# Nanobody substitutions against a STAS domain-containing protein

The surface this nanobody covers on its target, a STAS domain-containing protein from Mycobacteriaceae, spans two proline-containing loops, a short strand and a helical stretch near the C-terminus. All structures and outcomes here come from computation, not from an assay.

Target sequence: MTFRRPRTRRRHRDRARFVCRVEHSTTIVAVRGDIDGSNAYDLLQEARGRTVIRHAPLILDLTAVTFLGADGLRTLLAISRRHASTAPPWIVVPGRAASRLLQIGDTARQIPTAESVHEALTILFWDDLVNG

Starting nanobody: QVQLVESGGGLVQAGGSLRLSCAASGSNLNFFWVGWYRQAPGKQRELVAAIYLEREPRYADSVKGRFTLSRDNAKNTVYLQMNSLKPEDTAVYYCNVKNNDRYWGQGTQVTVSS

Co-folded model of the target and the binder:
């Protein structure tokens, strides 16, 4: 007996790694490596899981991302477009690679950003440790 | 780019009221952060009130119940209504807005006399 299976998509584990931690009751998802078409869906699922499904605040820490491709940008824009005002807040810490792409590609300035995780926490939770 | 014009500051007696305005013009006026900071002589700049992603305004403890932050997106203007003013509210007040970039107003002086 053989069921028809969809073609197995290659997992792109070595190009990017996702590390989660909790700080001030928010989840920080740190990404290291490259985000392209092979792993952009994983980024989307992490964001949806935190903000939509589990109703938890989210910081996407992209400071260790070395490359963010067009599919990564499209994913961030899709998260922003689908973010309801009643959902828990989210913010991106883009780092150098992502900042450059956001400046060019997020022309409507729809993706909320901070320059550091510390600033992100201040914006989300009014943490007095960061002066703006 | 973005230009901010602040207005509404001045001299007022304790117990009085002022309304600060911050009007934004230019391109890319979709700010996810709008807020007011203040800086008194010899002190560090402090956050007074802010709105993030169209959520409920938040306030520093020292101004809760006296200050009200609002925004008019049609006019791209942010307001700070300051009631029951005290001498310790004397400061230069700065409008601050953020998209991918952060923008500051020039500052407006608020002086509250006894």
């Amino acid at each position: 007996m053989t069921f028809r299976r969809p073609r197995t998509r290659r997992r792109h584990r070595d190009r990017a790694r996702f590390v989660c931690r909790v700080e001030h009751s928010t989840t920080i998802v740190a990404v290291r490596g490259d985000i392209d078409g092979s792993n952009a869906y994983d980024l989307l699922q992490e964001a949806r899981g935190r903000t939509v499904i589990r109703h938890a605040p989210l910081i996407l820490d992209l400071t260790a991302v070395t490359f963010l491709g067009a599919d990564g940008l499209r994913t961030l824009l899709a998260i922003s477009r689908r973010h309801a005002s009643t959902a828990p807040p989210w913010i991106v810490v883009p780092g150098r690679a992502a900042s450059r792409l956001l400046q060019i590609g997020d022309t409507a300035r729809q993706i909320p950003t901070a320059e550091s995780v510390h600033e992100a926490l201040t914006i989300l939770f009014w943490d007095d440790l960061v002066n703006g | 780019q973005v230009q901010l014009v602040e207005s509404g500051g001045g001299l007022v007696q304790a117990g009085g009221s002022l309304r600060l305005s911050c009007a934004a013009s230019g391109s890319n006026l979709n700010f996810f952060w709008v807020g007011w900071y203040r800086q008194a002589p010899g002190k560090q700049r402090e956050l007074v009130a802010a709105i993030y992603l169209e959520r409920e305004p938040r306030y520093a403890d020292s101004v809760k119940g006296r200050f009200t932050l609002s925004r008019d997106n049609a006019k791209n203007t942010v307001y700070l209504q300051m009631n029951s003013l005290k001498p310790e509210d004397t400061a230069v007040y700065y409008c601050n807005v953020k998209n991918n970039d952060r923008y500051w107003g020039q500052g407006t002086q608020v002086t509250v006399s006894s």

Numbering is sequential along each chain rather than by an antibody scheme. Target residues are always marked as such; all others belong to the binder.

At the start, CDR1 lies against the target's A108–T113 loop and reaches target I123. CDR2 covers target A87–I91 and I123–W126, while CDR3 meets target R109 and E119. Each mutant is made from, and compared with, the parent sequence, meaning the best design so far.

## CDR3 and its neighbours

Problem: Is N28S/W33Y/N100Y/R102S, spanning CDR1 and CDR3, predicted to improve or worsen binding?

Solution: It worsens predicted binding. Y100 packs widely, including on target L102 and I111, and hydrogen-bonds to target D106, while Y33 stays on target I123. But the pose shifts: S28 leaves target R109, and N30 loses its hydrogen bond to that residue's backbone. S102 gives up the salt bridge to target E119, which K98 takes over. These losses may outweigh the gains, though no single substitution can be blamed.

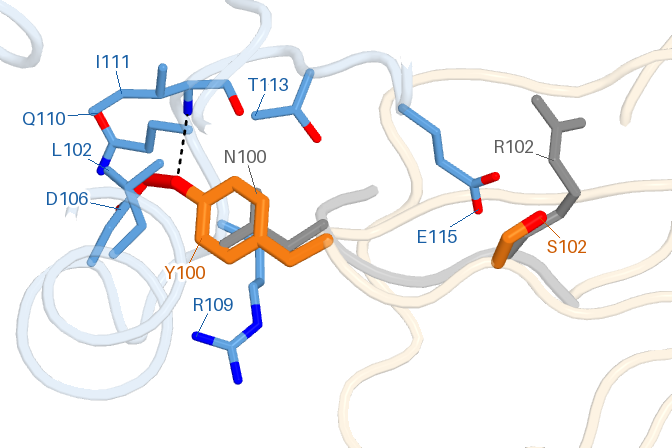
N100Y/R102S near target L102, D106, R109 and E115, with old side chains gray, new ones orange and target residues blue. In every panel, a dashed line is a polar contact in that particular model; the description keeps to bonds found in a majority of the models.

Problem: A binder must be at least as good as the parent sequence. Is N100M, in CDR3, expected to clear that bar?

Solution: Yes, it is predicted to surpass it. N100 packs on target R109, whereas M100 reaches target S99, L102 and Q103. A flexible, nonpolar side chain probably suits this helical patch around a leucine. N100M joins the parent sequence.

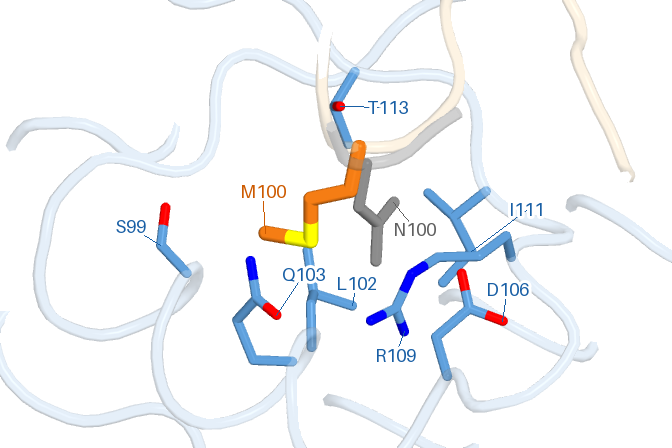
N100M beside target S99, L102, Q103 and R109.

## CDR2 and CDR1 on the target's loops

Problem: Consider R55Y, in CDR2. Does it raise, lower or preserve predicted binding?

Solution: It lowers it. R55 hydrogen-bonds to the backbone of target A87 and packs on target P89. Y55 rests against target H83, A84 and P89 without that bond, and the binder docks differently. Either change could account for the drop.

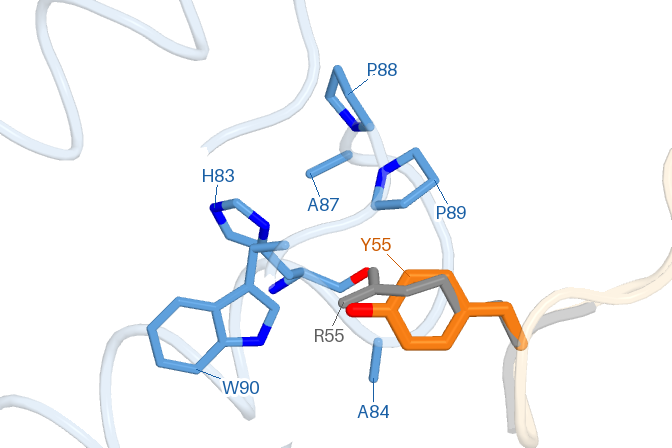
R55Y near target H83, A84, A87 and P89, with the old binder laid onto the new pose.

Problem: Is F32D/D101E, in CDR1 and CDR3, expected to bind more tightly than the parent sequence?

Solution: No, far less tightly by prediction, and no reliable pose emerges. F32 lies on target I91, P112 and T113, while D101 only grazes target Q103. Burying a charge on that largely nonpolar patch is the likelier cause, although it is not isolated.

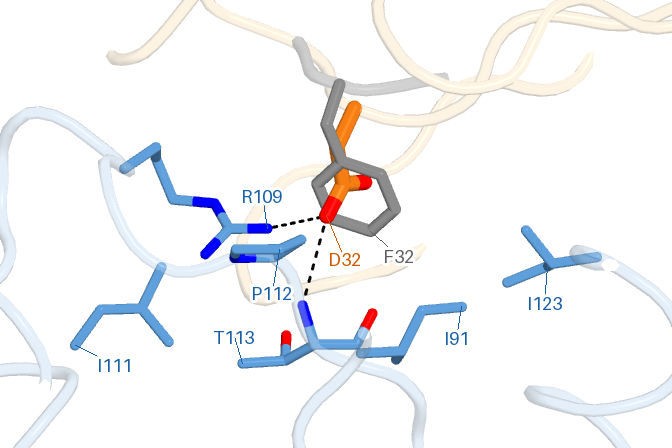
F32D beside target I91, P112 and T113.

Problem: Does W33F/E54K/R55Y/E56K, in CDR1 and CDR2, improve or worsen modelled binding?

Solution: It improves it. F33 keeps the packing on target I123. Positions 54 and 56 start without steady contacts, and only K54 comes to brush target S85. Y55 now packs on target H83 and P89 and hydrogen-bonds to target H83 and the backbone of target A87 and P88. Since R55Y alone fares worse, its companions seem to help the tyrosine settle, though which matters is unknown. All four are carried forward.

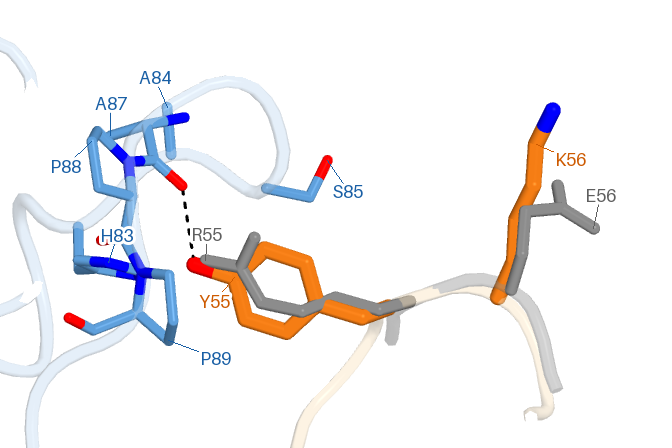
R55Y/E56K by target H83, A87, P88 and P89.

Problem: Is F32M/R102W, in CDR1 and CDR3, predicted to be at least as good as the parent sequence?

Solution: No, it falls short. M32 adds target I91 and I123 to the contacts of F32. W102 trades the salt bridge with target E119 for a hydrogen bond and packing, and K98 picks up the bridge. Meanwhile Y52 leaves target P112 and Y55 stops packing on target H83, so the new contacts may come at CDR2's expense.

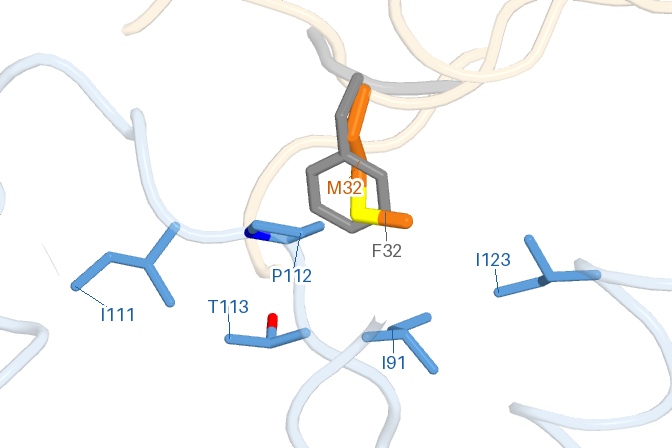
F32M among target I91, P112, T113 and I123.

## The C-terminal helix and the patch around target P112

Problem: Consider R58K/N99E, in CDR2 and CDR3. Is it computed to raise, lower or preserve binding?

Solution: It roughly preserves it. K58 keeps the packing on target W126, touches target D127 and hydrogen-bonds to the backbone of target L124. E99 turns packing on target R109 into a salt bridge. The charges are complementary, yet bring no net gain, perhaps because exposed charges are already well served by water. The parent sequence stays.

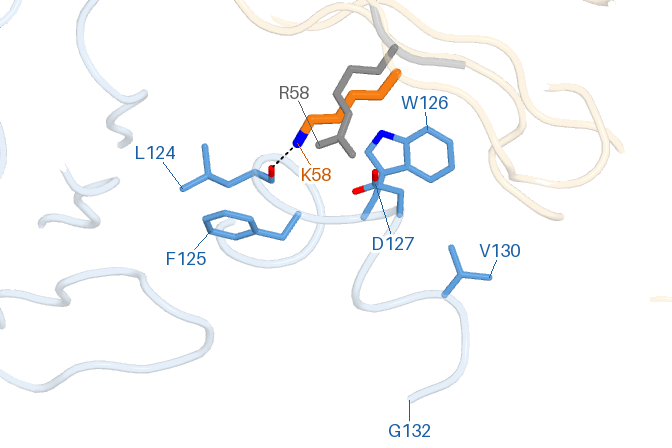
R58K beside target L124, W126 and D127.

Problem: Does F32G/L53G, in CDR1 and CDR2, bind more tightly than the parent sequence in the prediction?

Solution: No, it is expected to bind much less tightly, and its placement is uncertain. F32 and L53 both pack on target P112. Glycines remove that cover and make the loops more flexible, either of which could matter.

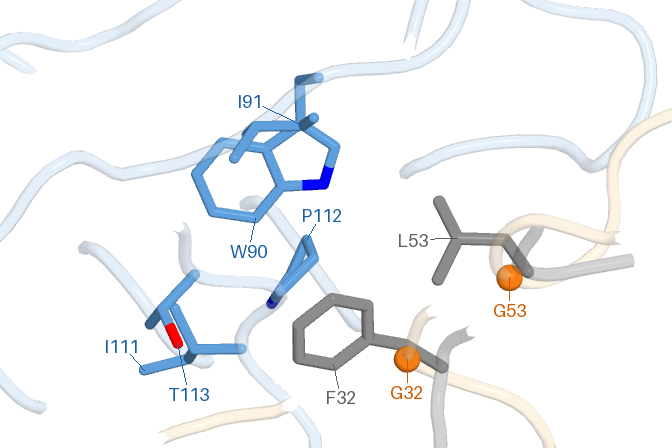
F32G/L53G near target I91, P112 and T113.

Problem: Is F32H, in CDR1, expected to improve or worsen binding?

Solution: Neither; it looks neutral. F32 packs on target P112 and T113, whereas H32 packs on target I111 and P112 and hydrogen-bonds to the backbone of target R109. The smaller, polar ring apparently makes an even trade. The parent sequence keeps F32.

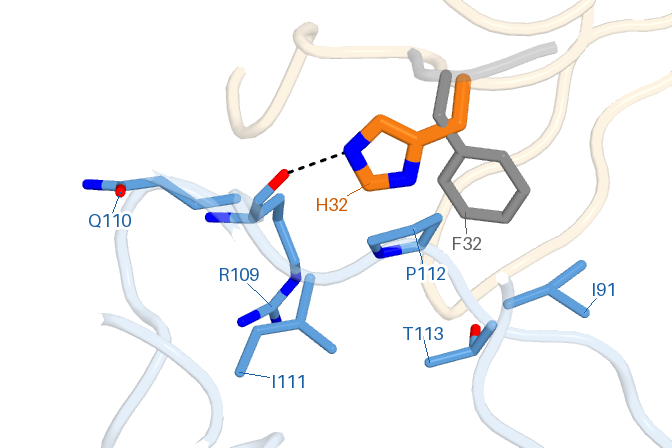
F32H beside target R109, I111, P112 and T113.

Problem: Does F32L/L53R/R58H/Y59F, in CDR1 and CDR2, at least match the parent sequence in predicted binding?

Solution: No, it falls far short, with no dependable pose. The mutant alters both F32 and L53 over target P112, introducing a charge there. It also shortens R58, which packs on target W126, and removes the hydroxyl of Y59, which only skims that residue. The effects cannot be separated.

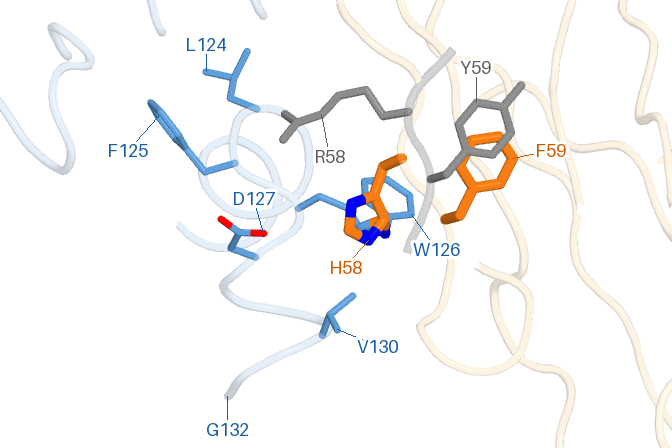
R58H/Y59F near target L124, W126 and D127.

Problem: Consider A50R/K98N, in CDR2 and CDR3. Does modelled binding rise, fall or hold?

Solution: It falls steeply, and the binder cannot be placed with confidence. A50 sits against target W126, where arginine may not fit. K98 hydrogen-bonds to the backbone of target T113 and packs on target I123, a reach that asparagine probably lacks.

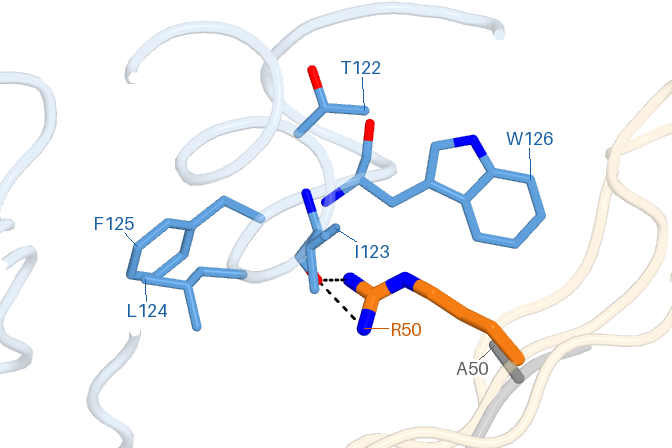
A50R next to target I123, L124 and W126.

## CDR1's backbone contacts and the centre of CDR2

Problem: Is N28S/N30F, in CDR1, predicted to bind more tightly than the parent sequence?

Solution: No, far less tightly. N28 packs on target R109, and N30 hydrogen-bonds to the backbone of target A108 and R109. Neither replacement holds a steady contact, the pose moves, and Y55 stops packing on target H83. A phenyl ring cannot replace an amide's hydrogen bonds, but N28S, shared with the earlier mutant that also shifts, may contribute.

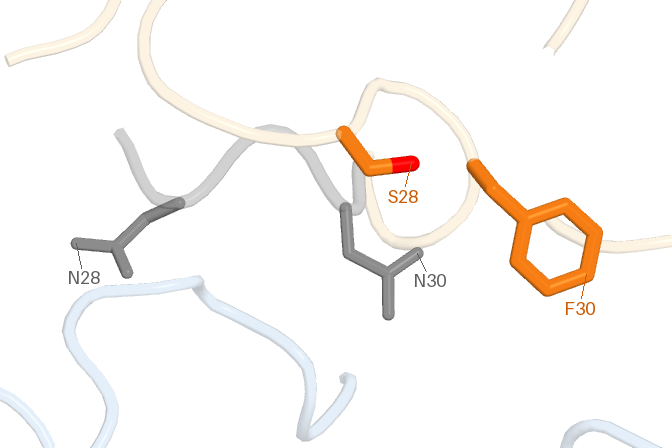
N28S/N30F with the old binder laid onto the new pose and no target residue close enough to draw.

Problem: Does N30Y/Y52L/L53H/Y59R, in CDR1 and CDR2, improve or worsen computed binding?

Solution: It greatly worsens it, leaving no trustworthy pose. In the parent sequence, Y52 packs on target P89, I91, P112, I123 and L124 and hydrogen-bonds to the backbone of target W90. Leucine is unlikely to do all that. N30's hydrogen bonds, L53's packing and Y59's slight contact are also at stake, so the cause is unresolved.

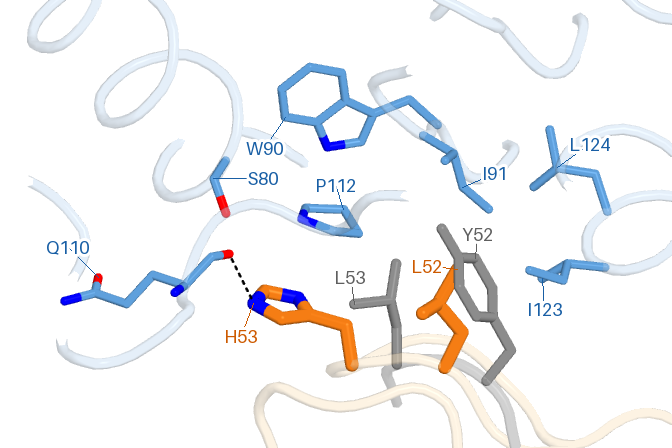
Y52L/L53H near target W90, I91, P112 and I123.

Problem: Is N30G/F32V/Y52F/Y55H, in CDR1 and CDR2, expected to clear the bar set by the parent sequence?

Solution: No, it misses by a wide margin, and no convincing pose is found. The mutant removes N30's amide, the ring over target P112, and the tyrosine hydroxyls near the backbone of target A87–W90. Weakening several anchors together plausibly explains the result.

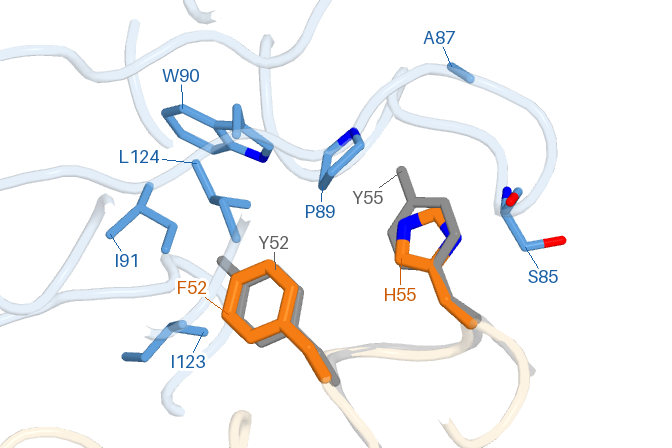
Y52F/Y55H near target A87, P89, W90 and I91.

Problem: Consider Y55T, in CDR2. Does it raise, lower or preserve predicted binding?

Solution: It lowers it. T55 keeps none of the tyrosine's contacts with target H83 and A87–P89, probably because it is too short. L53 and K54 gain packing on target P89 and S85 respectively, but Y52 loses target P112.

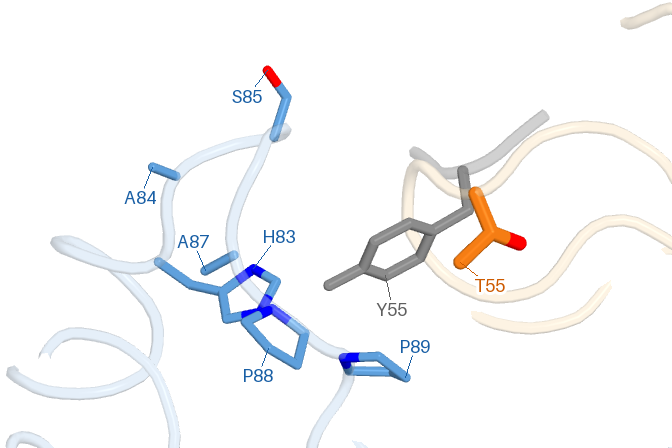
Y55T by target H83, A87, P88 and P89.

Problem: Is Y52Q, in CDR2, modelled to bind more tightly than the parent sequence?

Solution: No, much less tightly. Of the tyrosine's partners, Q52 keeps only target I123, packing on it and hydrogen-bonding to its backbone. F32 and L53 rearrange their contacts, and Y55 loses target H83. This single substitution suggests that the ring both fills a nonpolar hollow and positions its neighbours.

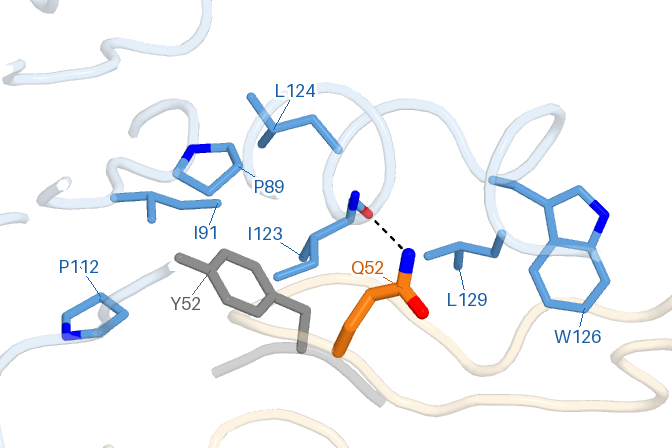
Y52Q among target P89, I91, P112, I123 and L124.

## CDR1 and the flanks of CDR2

Problem: Is L29S/F32H, in CDR1, predicted to improve or worsen binding?

Solution: It improves it. Position 29 makes no steady contact before or after, and H32 repeats its earlier contacts with target R109, I111 and P112. Elsewhere, Y59 and framework D61 gain hydrogen bonds to target N131. Since F32H alone is neutral, L29S appears to make the difference in this pairing, perhaps by altering the loop's shape; its own contacts offer no explanation. Both substitutions join the parent sequence.

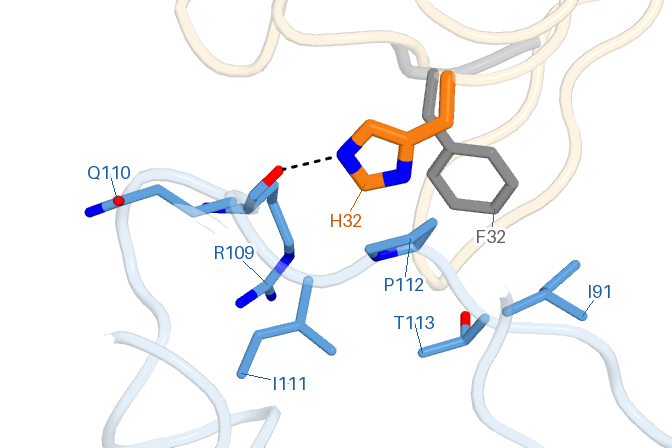
F32H against target R109, I111 and P112.

Problem: Does Y55I/R58S, in CDR2, equal or exceed the parent sequence in predicted binding?

Solution: No, it falls far short. I55 loses the tyrosine's hydrogen bonds and only brushes target P89. S58 still touches target W126, but lacks the arginine's salt bridge to target D127 and hydrogen bonds to the backbone of target I123 and L124. F33 and Y52 also lose contacts, while gains by M100 and D101 do not compensate. Both replacements probably lack the necessary reach.

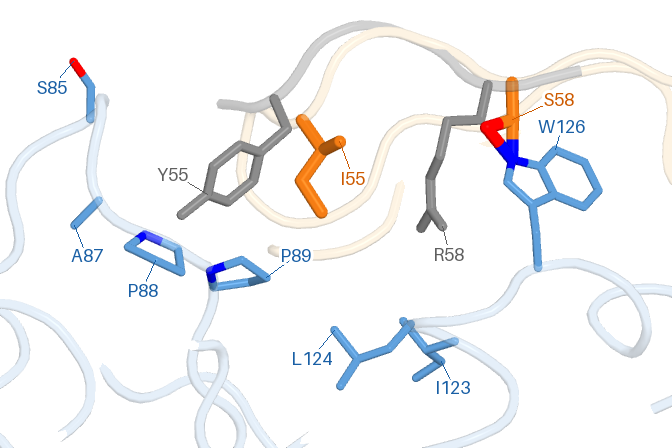
Y55I/R58S near target P89, I123, L124 and W126.

## What the target wants from a binder

The best design overall carries L29S/F32H/W33F/E54K/R55Y/E56K/N100M. It is predicted to bind far better than the starting nanobody, with a confidently modelled interface.

Final nanobody: QVQLVESGGGLVQAGGSLRLSCAASGSNSNFHFVGWYRQAPGKQRELVAAIYLKYKPRYADSVKGRFTLSRDNAKNTVYLQMNSLKPEDTAVYYCNVKNMDRYWGQGTQVTVSS

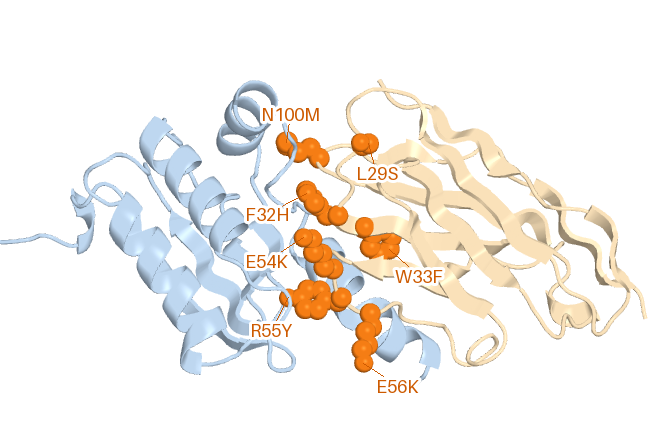
The final complex, with the target pale blue, the binder pale orange and side chains that differ from the start as orange spheres.

The predictions favor an interface centred on Y52, whose ring lies among target P89, I91, P112, I123 and L124. They favor tyrosine at 55 for target H83 and A87–P89, provided it comes with the accompanying W33F/E54K/E56K set. Methionine at 100 suits the helix around target L102. Position 32 accepts phenylalanine or histidine over target P112, with histidine plus S29 doing best.

Evidence from combined substitutions is less certain. It supports keeping N30 for the backbone of target A108 and R109, L53 on target P112, and a small A50 against target W126. It also supports long, basic side chains at 58 near target D127, at 98 near target T113, and at 102 near target E119.

The predictions disfavor glutamine at 52, short side chains at 55, and mutants that strip or add charge to the cover over target P112. Extra contacts or a new salt bridge do not guarantee better predicted binding, especially when the pose shifts or existing anchors are lost.